Engineer: The starting design is a nanobody against the molybdopterin synthase sulfur carrier subunit from Secundilactobacillus.

Target: MGGMTMQLKVKLFAMLREQLGETVTLNLGDKATAEAVKPALIERFPAAKPILETARLAINQDFVSDEAMTLAPGDEVALIPPVSGG

Starting nanobody: QVQLQESGGGLVQAGGSLRLSCTYSGQLSSVDALGWFRQAPGKERETVATIAVGSGALQYADAVKGRFTISRDNAKDTVYLEMNSLKPEDTAVYYCASLQVVDGGYFFLNWGQGTQVTVSS

This is the structural model for those sequences.
């Protein structure tokens, strides 16, 4: 396992943006995959767990379909919670 | 999930016209917009045109305004891109995609397989 970490800026939308701010910086392993993002955020912000669990992850504006996708340092990471109907 | 399939690409001379079609299947309940995007070799994928599912509002990239028209036929579950006055710079793989719009940001839900458009000079 690598001893190096990777710093990622995670852009937050809707209710996540209101609760936690526009961006959060995460430090993950240098071979981390998309599936590591939510657990890392939940560890840091346990009170936001319910909304974090329902949010969808997007990488470079594409909603993630493959959680095993490897993250790179330049990736744009976003979390988008479900939008309530009006 | 919405599934998308493009057709209508091909080789055309500069100044010519093409019409691309994108058939979609599945529920649009989570889809805010449908659109056309393109990627030329060695370049990043870029927006061409979008159409909002609810309002029908249209948006175009500056490079295609006045030359391309996006439209939607709900009876046929199809989005069209009419491309006129084609230039060699329009050469790219054209993709149809479905989008969710949140806080002014676009997020891609599904992509089609792409259709090649080649404009010869």
């Amino acid at each position: 396992m690598g001893g190096m970490t990777m710093q990622l800026k995670v852009k937050l939308f809707a209710m996540l943006r209101e609760q936690l701010g526009e961006t959060v910086t995460l430090n993950l392993g240098d071979k981390a995959t998309a599936e590591a993002v939510k657990p890392a955020l939940i560890e840091r912000f346990p009170a936001a767990k319910p909304i974090l669990e329902t949010a969808r992850l997007a990488i470079n504006q594409d909603f993630v379909s493959d959680e095993a996708m490897t993250l790179a340092p330049g990736d744009e990471v976003a979390l988008i919670p479900p939008v309530s109907g009006g | 999930q919405v599934q998308l399939q493009e057709s209508g690409g091909g080789l055309v001379q500069a100044g010519g016209s093409l019409r691309l079609s994108c058939t979609y299947s599945g529920q649009l309940s989570s889809v805010d917009a449908l659109g056309w995007f393109r990627q030329a070799p060695g370049k990043e994928r870029e927006t061409v045109a979008t159409i909002a599912v609810g309002s029908g509002a249209l948006q175009y990239a500056d490079a295609v305004k006045g030359r391309f028209t996006i439209s939607r036929d709900n009876a046929k579950d199809t989005v069209y891109l009419e491309m006129n006055s084609l230039k060699p710079e329009d050469t790219a793989v054209y993709y149809c995609a479905s989008l969710q719009v949140v806080d002014g940001g676009y997020f891609f839900l599904n992509w089609g397989q792409g259709t090649q458009v080649t404009v010869s000079s």

How does it sit?

Analyst: All structures and outcomes here are computed, and none is measured in an assay. Numbering is sequential along each chain, with no antibody scheme. The nanobody docks mainly through CDR3. Its Phe107 nestles among the target's Phe13, Ala58, Gln61, Phe63, Ala78 and Ile80, and its Phe108 pairs backbone to backbone with Gln61 and Phe63. The binder's Asp103 hydrogen-bonds to the backbone of target Ala14, and framework Trp111 to target Asp62.

Engineer: What about Tyr106 to Leu in the binder's CDR3? The tyrosine's backbone hydrogen-bonds to target Gln61.

Analyst: That is predicted to improve binding, and the candidate becomes the current lead. Leucine keeps the same bond, so the ring seems dispensable, but the contacts don't explain the gain.

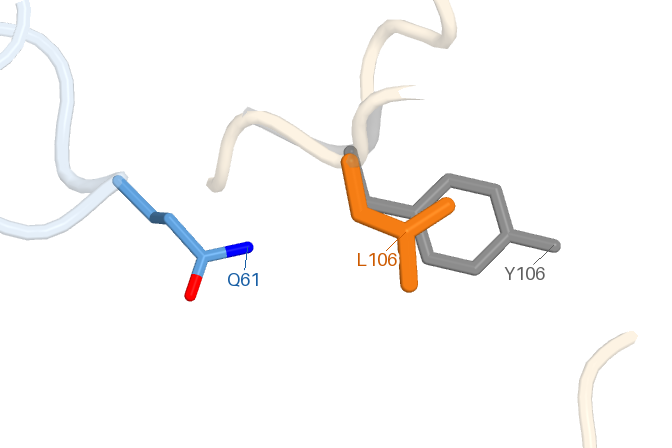
Tyr106 to Leu beside target Gln61, with the old side chain gray, the new one orange and target residues blue. Dashes in these pictures mark polar contacts in a single prediction; the text counts only contacts that most of the models share.

Engineer: Next door, Gly105 has no steady contact with the target. What does Gly105 to Arg do?

Analyst: It underperforms badly in silico, with no reliable docking. Glycine allows backbone angles that other residues resist, and the loop may need that freedom.

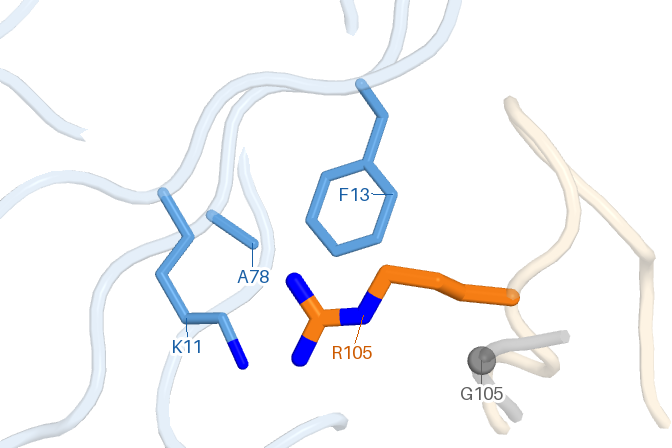
Gly105 to Arg, overlaid on the lead's pose near target Lys11, Phe13 and Ala78.

Engineer: And Leu109 to Glu? That CDR3 leucine rests against target Phe63.

Analyst: The mutation is predicted to impair binding severely, and the nanobody's placement becomes uncertain. A carboxylate is costly to strip of water and probably a poor partner for that ring.

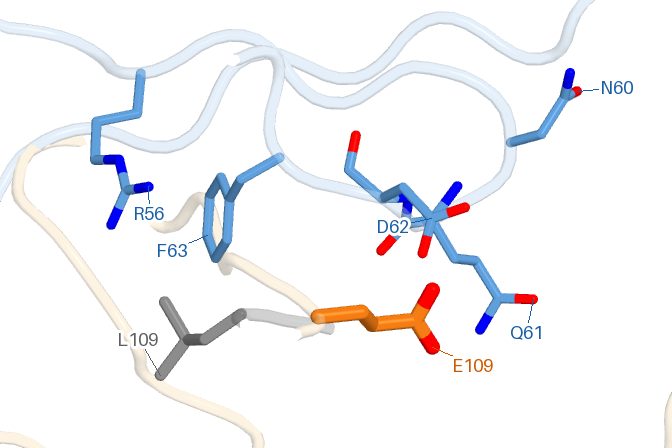
Leu109 to Glu, overlaid on the lead's pose near target Arg56, Asp62 and Phe63.

Engineer: Take Phe108 to His in CDR3. Besides its backbone pairing, the phenylalanine leans on target Gln61.

Analyst: This candidate falls far below the current lead in silico and has no dependable pose. The smaller, more polar ring may support this stretch of loop less well.

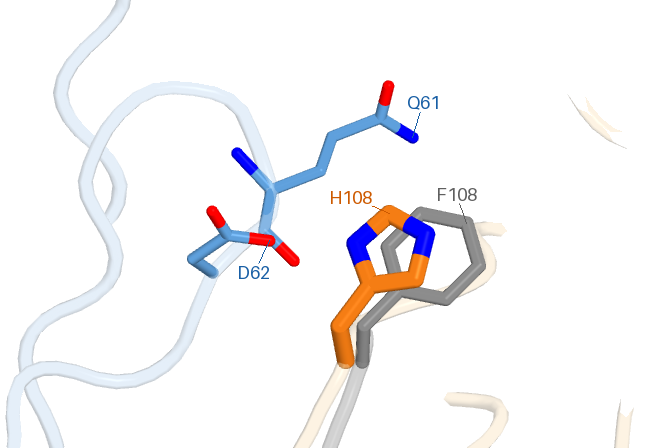
Phe108 to His, with target Gln61 and Asp62.

Engineer: Gln100, also in CDR3, lies against target Phe63. How does Gln100 to Arg fare?

Analyst: It outperforms by a wide margin in silico and joins Leu106 in the current lead. Arginine keeps the Phe63 contact, reaches target Val83 and hydrogen-bonds to the backbone of target Pro81. Its long stem likely covers nonpolar surface while its tip donates to a backbone carbonyl.

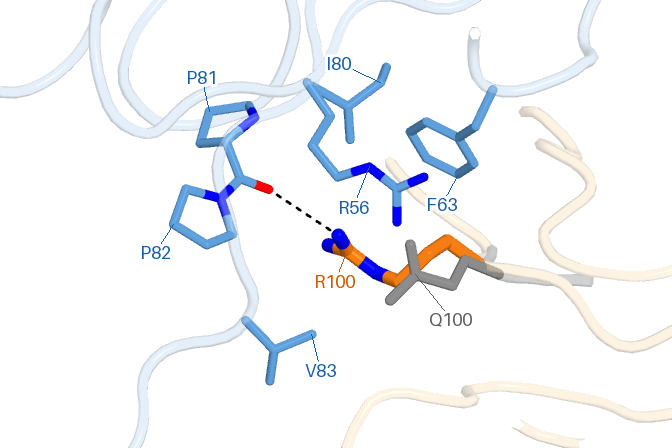
Gln100 to Arg among target Phe63, Pro81 and Val83.

Engineer: In CDR1, Val31 makes no consistent target contact. What happens with Val31 to Asp?

Analyst: Predicted binding is heavily impaired, and no clear pose emerges. No lost contact explains it, though a new charge might unsettle the neighboring loops.

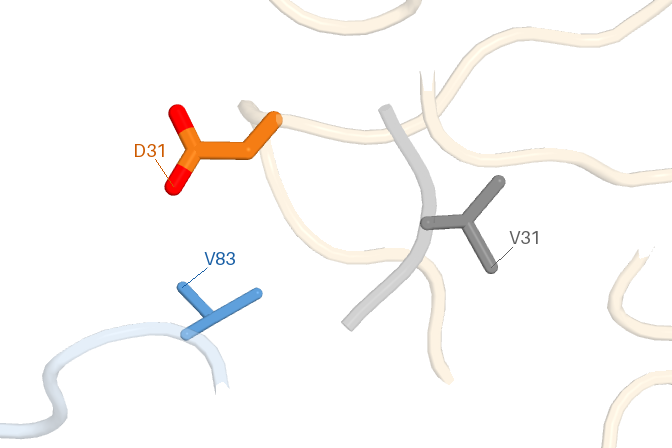
Val31 to Asp, overlaid on the lead's pose near target Val83.

Engineer: Its neighbor Asp32 also lacks a steady contact. What about Asp32 to Tyr?

Analyst: That greatly underperforms in silico, leaving the docking unresolved. The contacts are silent on why; perhaps a bulky ring disturbs how CDR1 supports CDR3.

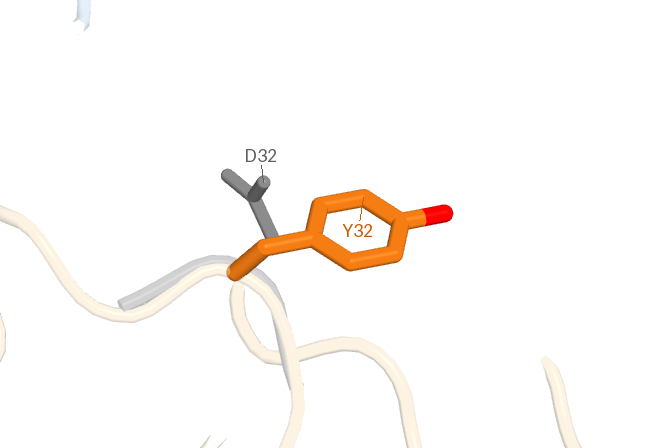
Asp32 to Tyr, overlaid on the lead's pose, with no target residue close enough to draw.

Engineer: What about Leu109 to Glu with Arg100 present? The leucine still touches target Phe63.

Analyst: Again it is predicted to impair binding severely, with no trustworthy pose. Seeing this in both backgrounds strengthens the inference that the spot needs nonpolar packing.

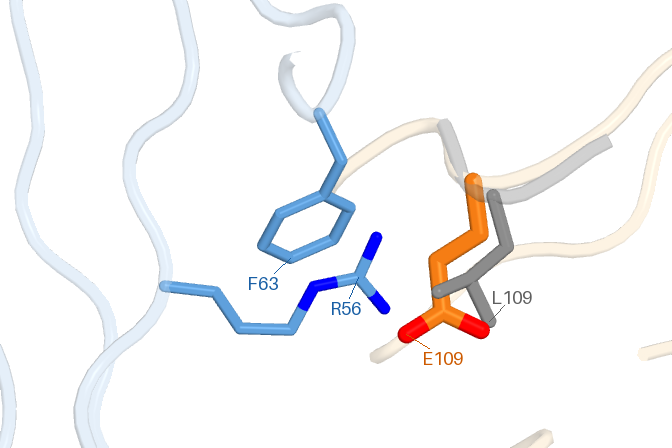
Leu109 to Glu, overlaid on the lead's pose near target Arg56 and Phe63.

Engineer: Consider Phe107 to Trp, at the CDR3 residue lodged in the patch around target Phe13, Phe63 and Ile80.

Analyst: The candidate underperforms in silico. Tryptophan touches the same target residues, but binder Asp103 loses its hydrogen bond to the Ala14 backbone. The larger ring may nudge the loop out of position.

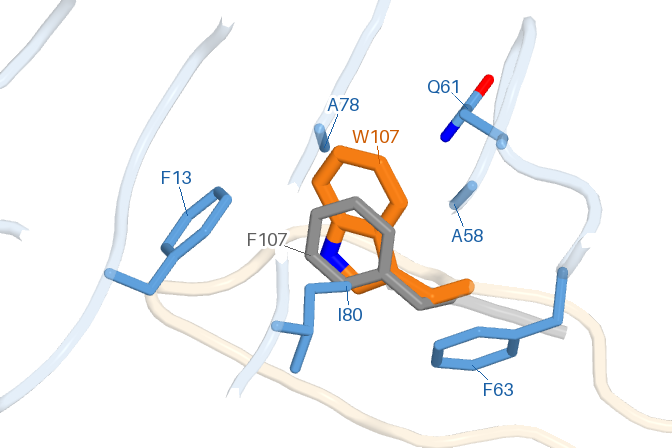
Phe107 to Trp among target Phe13, Ala58, Gln61, Phe63, Ala78 and Ile80.

Engineer: And Arg100 to Tyr? The arginine contacts target Phe63 and Val83 and bonds to the Pro81 backbone.

Analyst: A large impairment of binding is predicted, and the complex has no convincing arrangement. Tyrosine can donate a hydrogen bond, but its rigid ring probably cannot follow the path of a flexible arginine or glutamine.

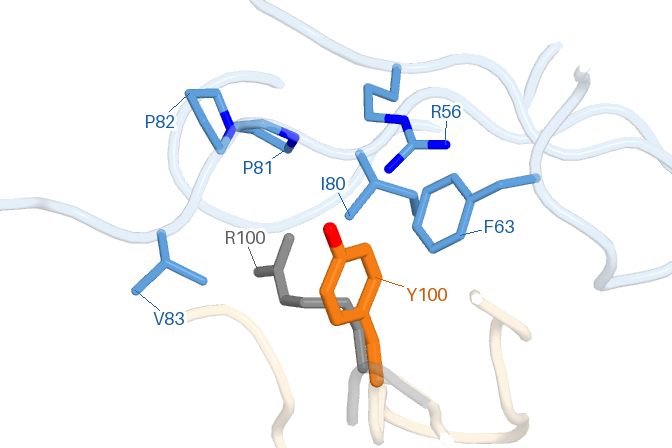
Arg100 to Tyr, overlaid on the lead's pose near target Phe63, Pro81 and Val83.

Engineer: Over in CDR2, Ala52 has no regular contact with the target. What does Ala52 to Pro do?

Analyst: It performs about equally in silico, so the current lead keeps alanine. Proline makes no steady contact either, and the loop apparently accommodates it.

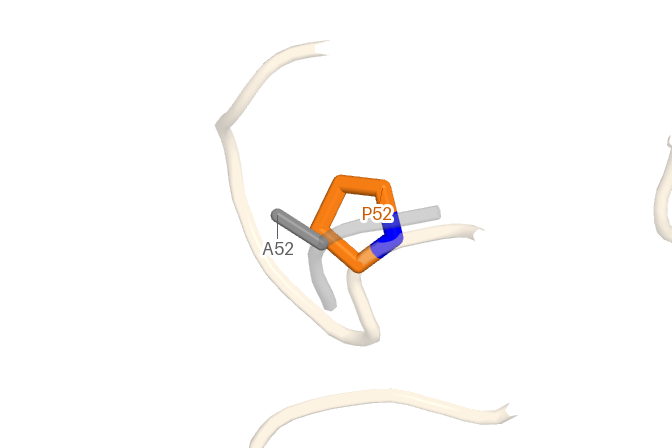
Ala52 to Pro, with no target residue close enough to draw.

Engineer: What about Arg100 to Leu, at the position bridging target Phe63, Pro81 and Val83?

Analyst: It underperforms sharply in silico, without a settled pose. Leucine is nonpolar but shorter, and its side chain cannot hydrogen-bond to Pro81, suggesting that packing alone is insufficient.

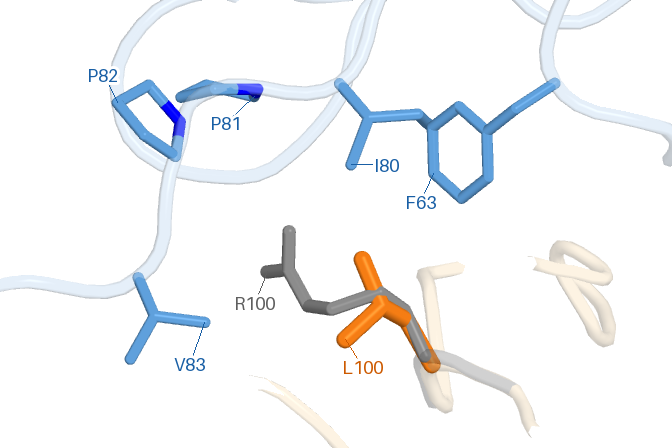
Arg100 to Leu, overlaid on the lead's pose near target Phe63, Pro81 and Val83.

Engineer: Val102 in CDR3 sits against target Phe13 and Ile80. How about Val102 to Ile?

Analyst: That is predicted to impair binding. Isoleucine has the same partners, so the contacts give no clear cause. Its extra carbon may crowd an already snug fit.

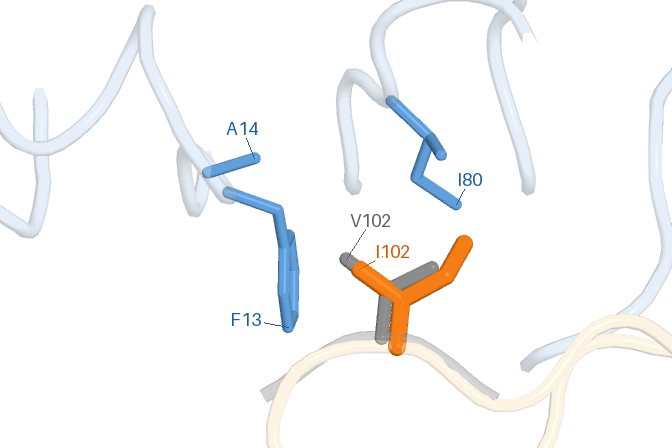
Val102 to Ile beside target Phe13, Ala14 and Ile80.

Engineer: How does Phe108 to His fare alongside Arg100? The phenylalanine still leans on target Gln61 and pairs with the Gln61 and Phe63 backbone.

Analyst: It underperforms in silico, though less drastically than before. Histidine keeps those contacts and adds hydrogen bonds to target Asp62 and the Gln61 backbone. Such bonds compete with water and may not repay the loss of the larger nonpolar ring.

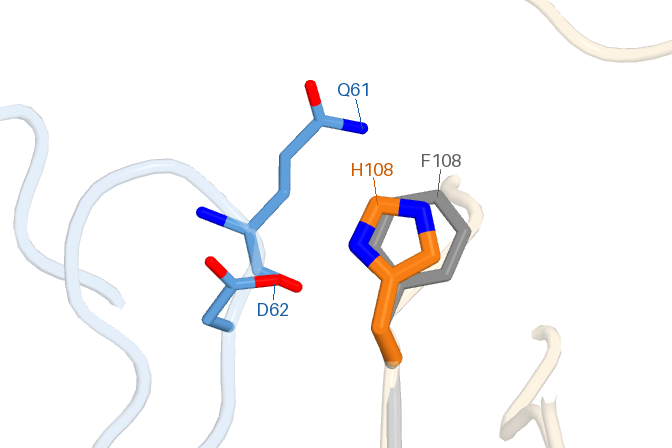
Phe108 to His, with target Gln61 and Asp62.

Engineer: And Arg100 to Gly, removing the side chain that meets target Phe63, Pro81 and Val83?

Analyst: Binding is predicted to be greatly impaired, and the docking is indeterminate. Glycine offers neither side-chain packing nor a polar tip, and it may loosen the loop.

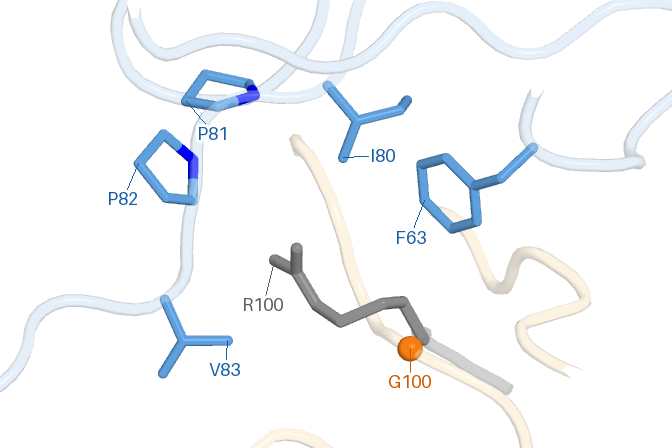
Arg100 to Gly, overlaid on the lead's pose near target Phe63, Pro81 and Val83.

Engineer: What of Arg100 to Ile, facing those same target residues?

Analyst: This candidate underperforms by a long way in silico, with no credible pose. Like leucine, isoleucine presumably lacks the reach and the hydrogen-bond donor that suit this site.

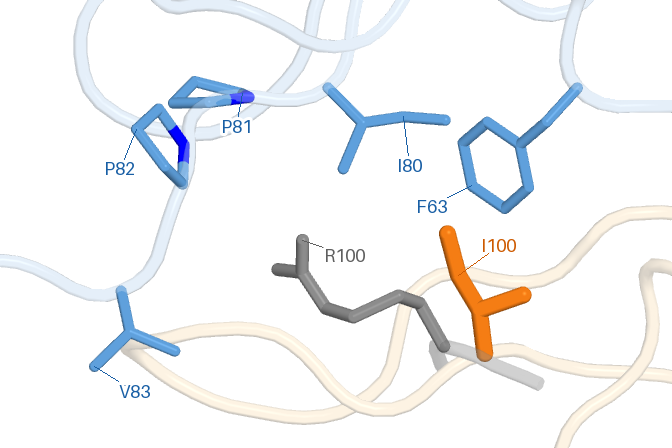
Arg100 to Ile, with target Phe63, Pro81 and Val83.

Engineer: Then Leu106 to Pro, where the binder's backbone bonds to target Gln61?

Analyst: The mutation is predicted to impair binding profoundly, and placement becomes unreliable. Proline lacks an amide hydrogen and restricts the backbone, so it could disrupt a bond that both tyrosine and leucine allow.

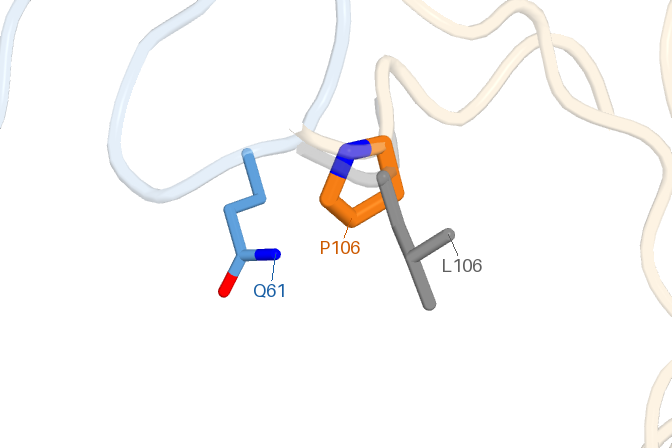
Leu106 to Pro, overlaid on the lead's pose beside target Gln61.

Engineer: Which design comes out best overall?

Analyst: The one carrying Tyr106 to Leu and Gln100 to Arg: QVQLQESGGGLVQAGGSLRLSCTYSGQLSSVDALGWFRQAPGKERETVATIAVGSGALQYADAVKGRFTISRDNAKDTVYLEMNSLKPEDTAVYYCASLRVVDGGLFFLNWGQGTQVTVSS

It far outperforms the start in silico, with moderate confidence in the predicted interface. It also shows salt bridges from binder Arg45 to target Asp62 and from binder Asp103 to target Arg17, which cannot be credited to either mutation alone.

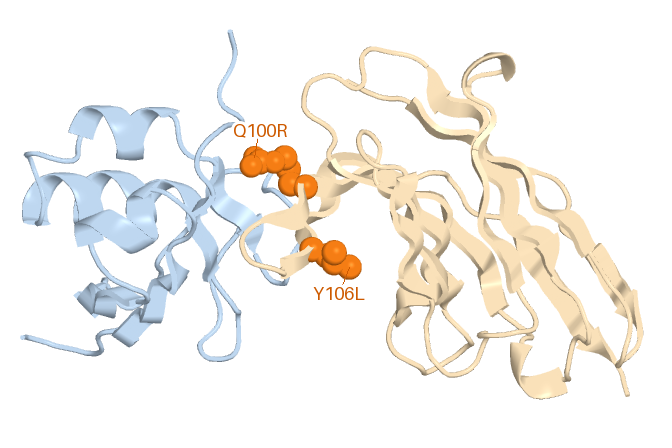
The final complex, with the target pale blue, the binder pale orange and the side chains at Tyr106 to Leu and Gln100 to Arg as orange spheres.

Engineer: So what does this target want from a binder?

Analyst: The predictions favor a CDR3 that covers the target's nonpolar patch around Phe13, Phe63 and Ile80 while pairing with the backbone at Gln61 and Phe63. On the binder, they favor Phe107 and Val102 over larger relatives, phenylalanine over histidine at 108, and nonpolar Leu109 over an acid. Position 100 does best with arginine, long and flexible with a donor tip for target Pro81, and poorly with tyrosine, leucine, isoleucine or glycine. Leucine suits 106, where proline is best avoided. They also favor keeping the binder's Gly105, Val31 and Asp32, since the replacements tried there fare badly even without a steady target contact to lose.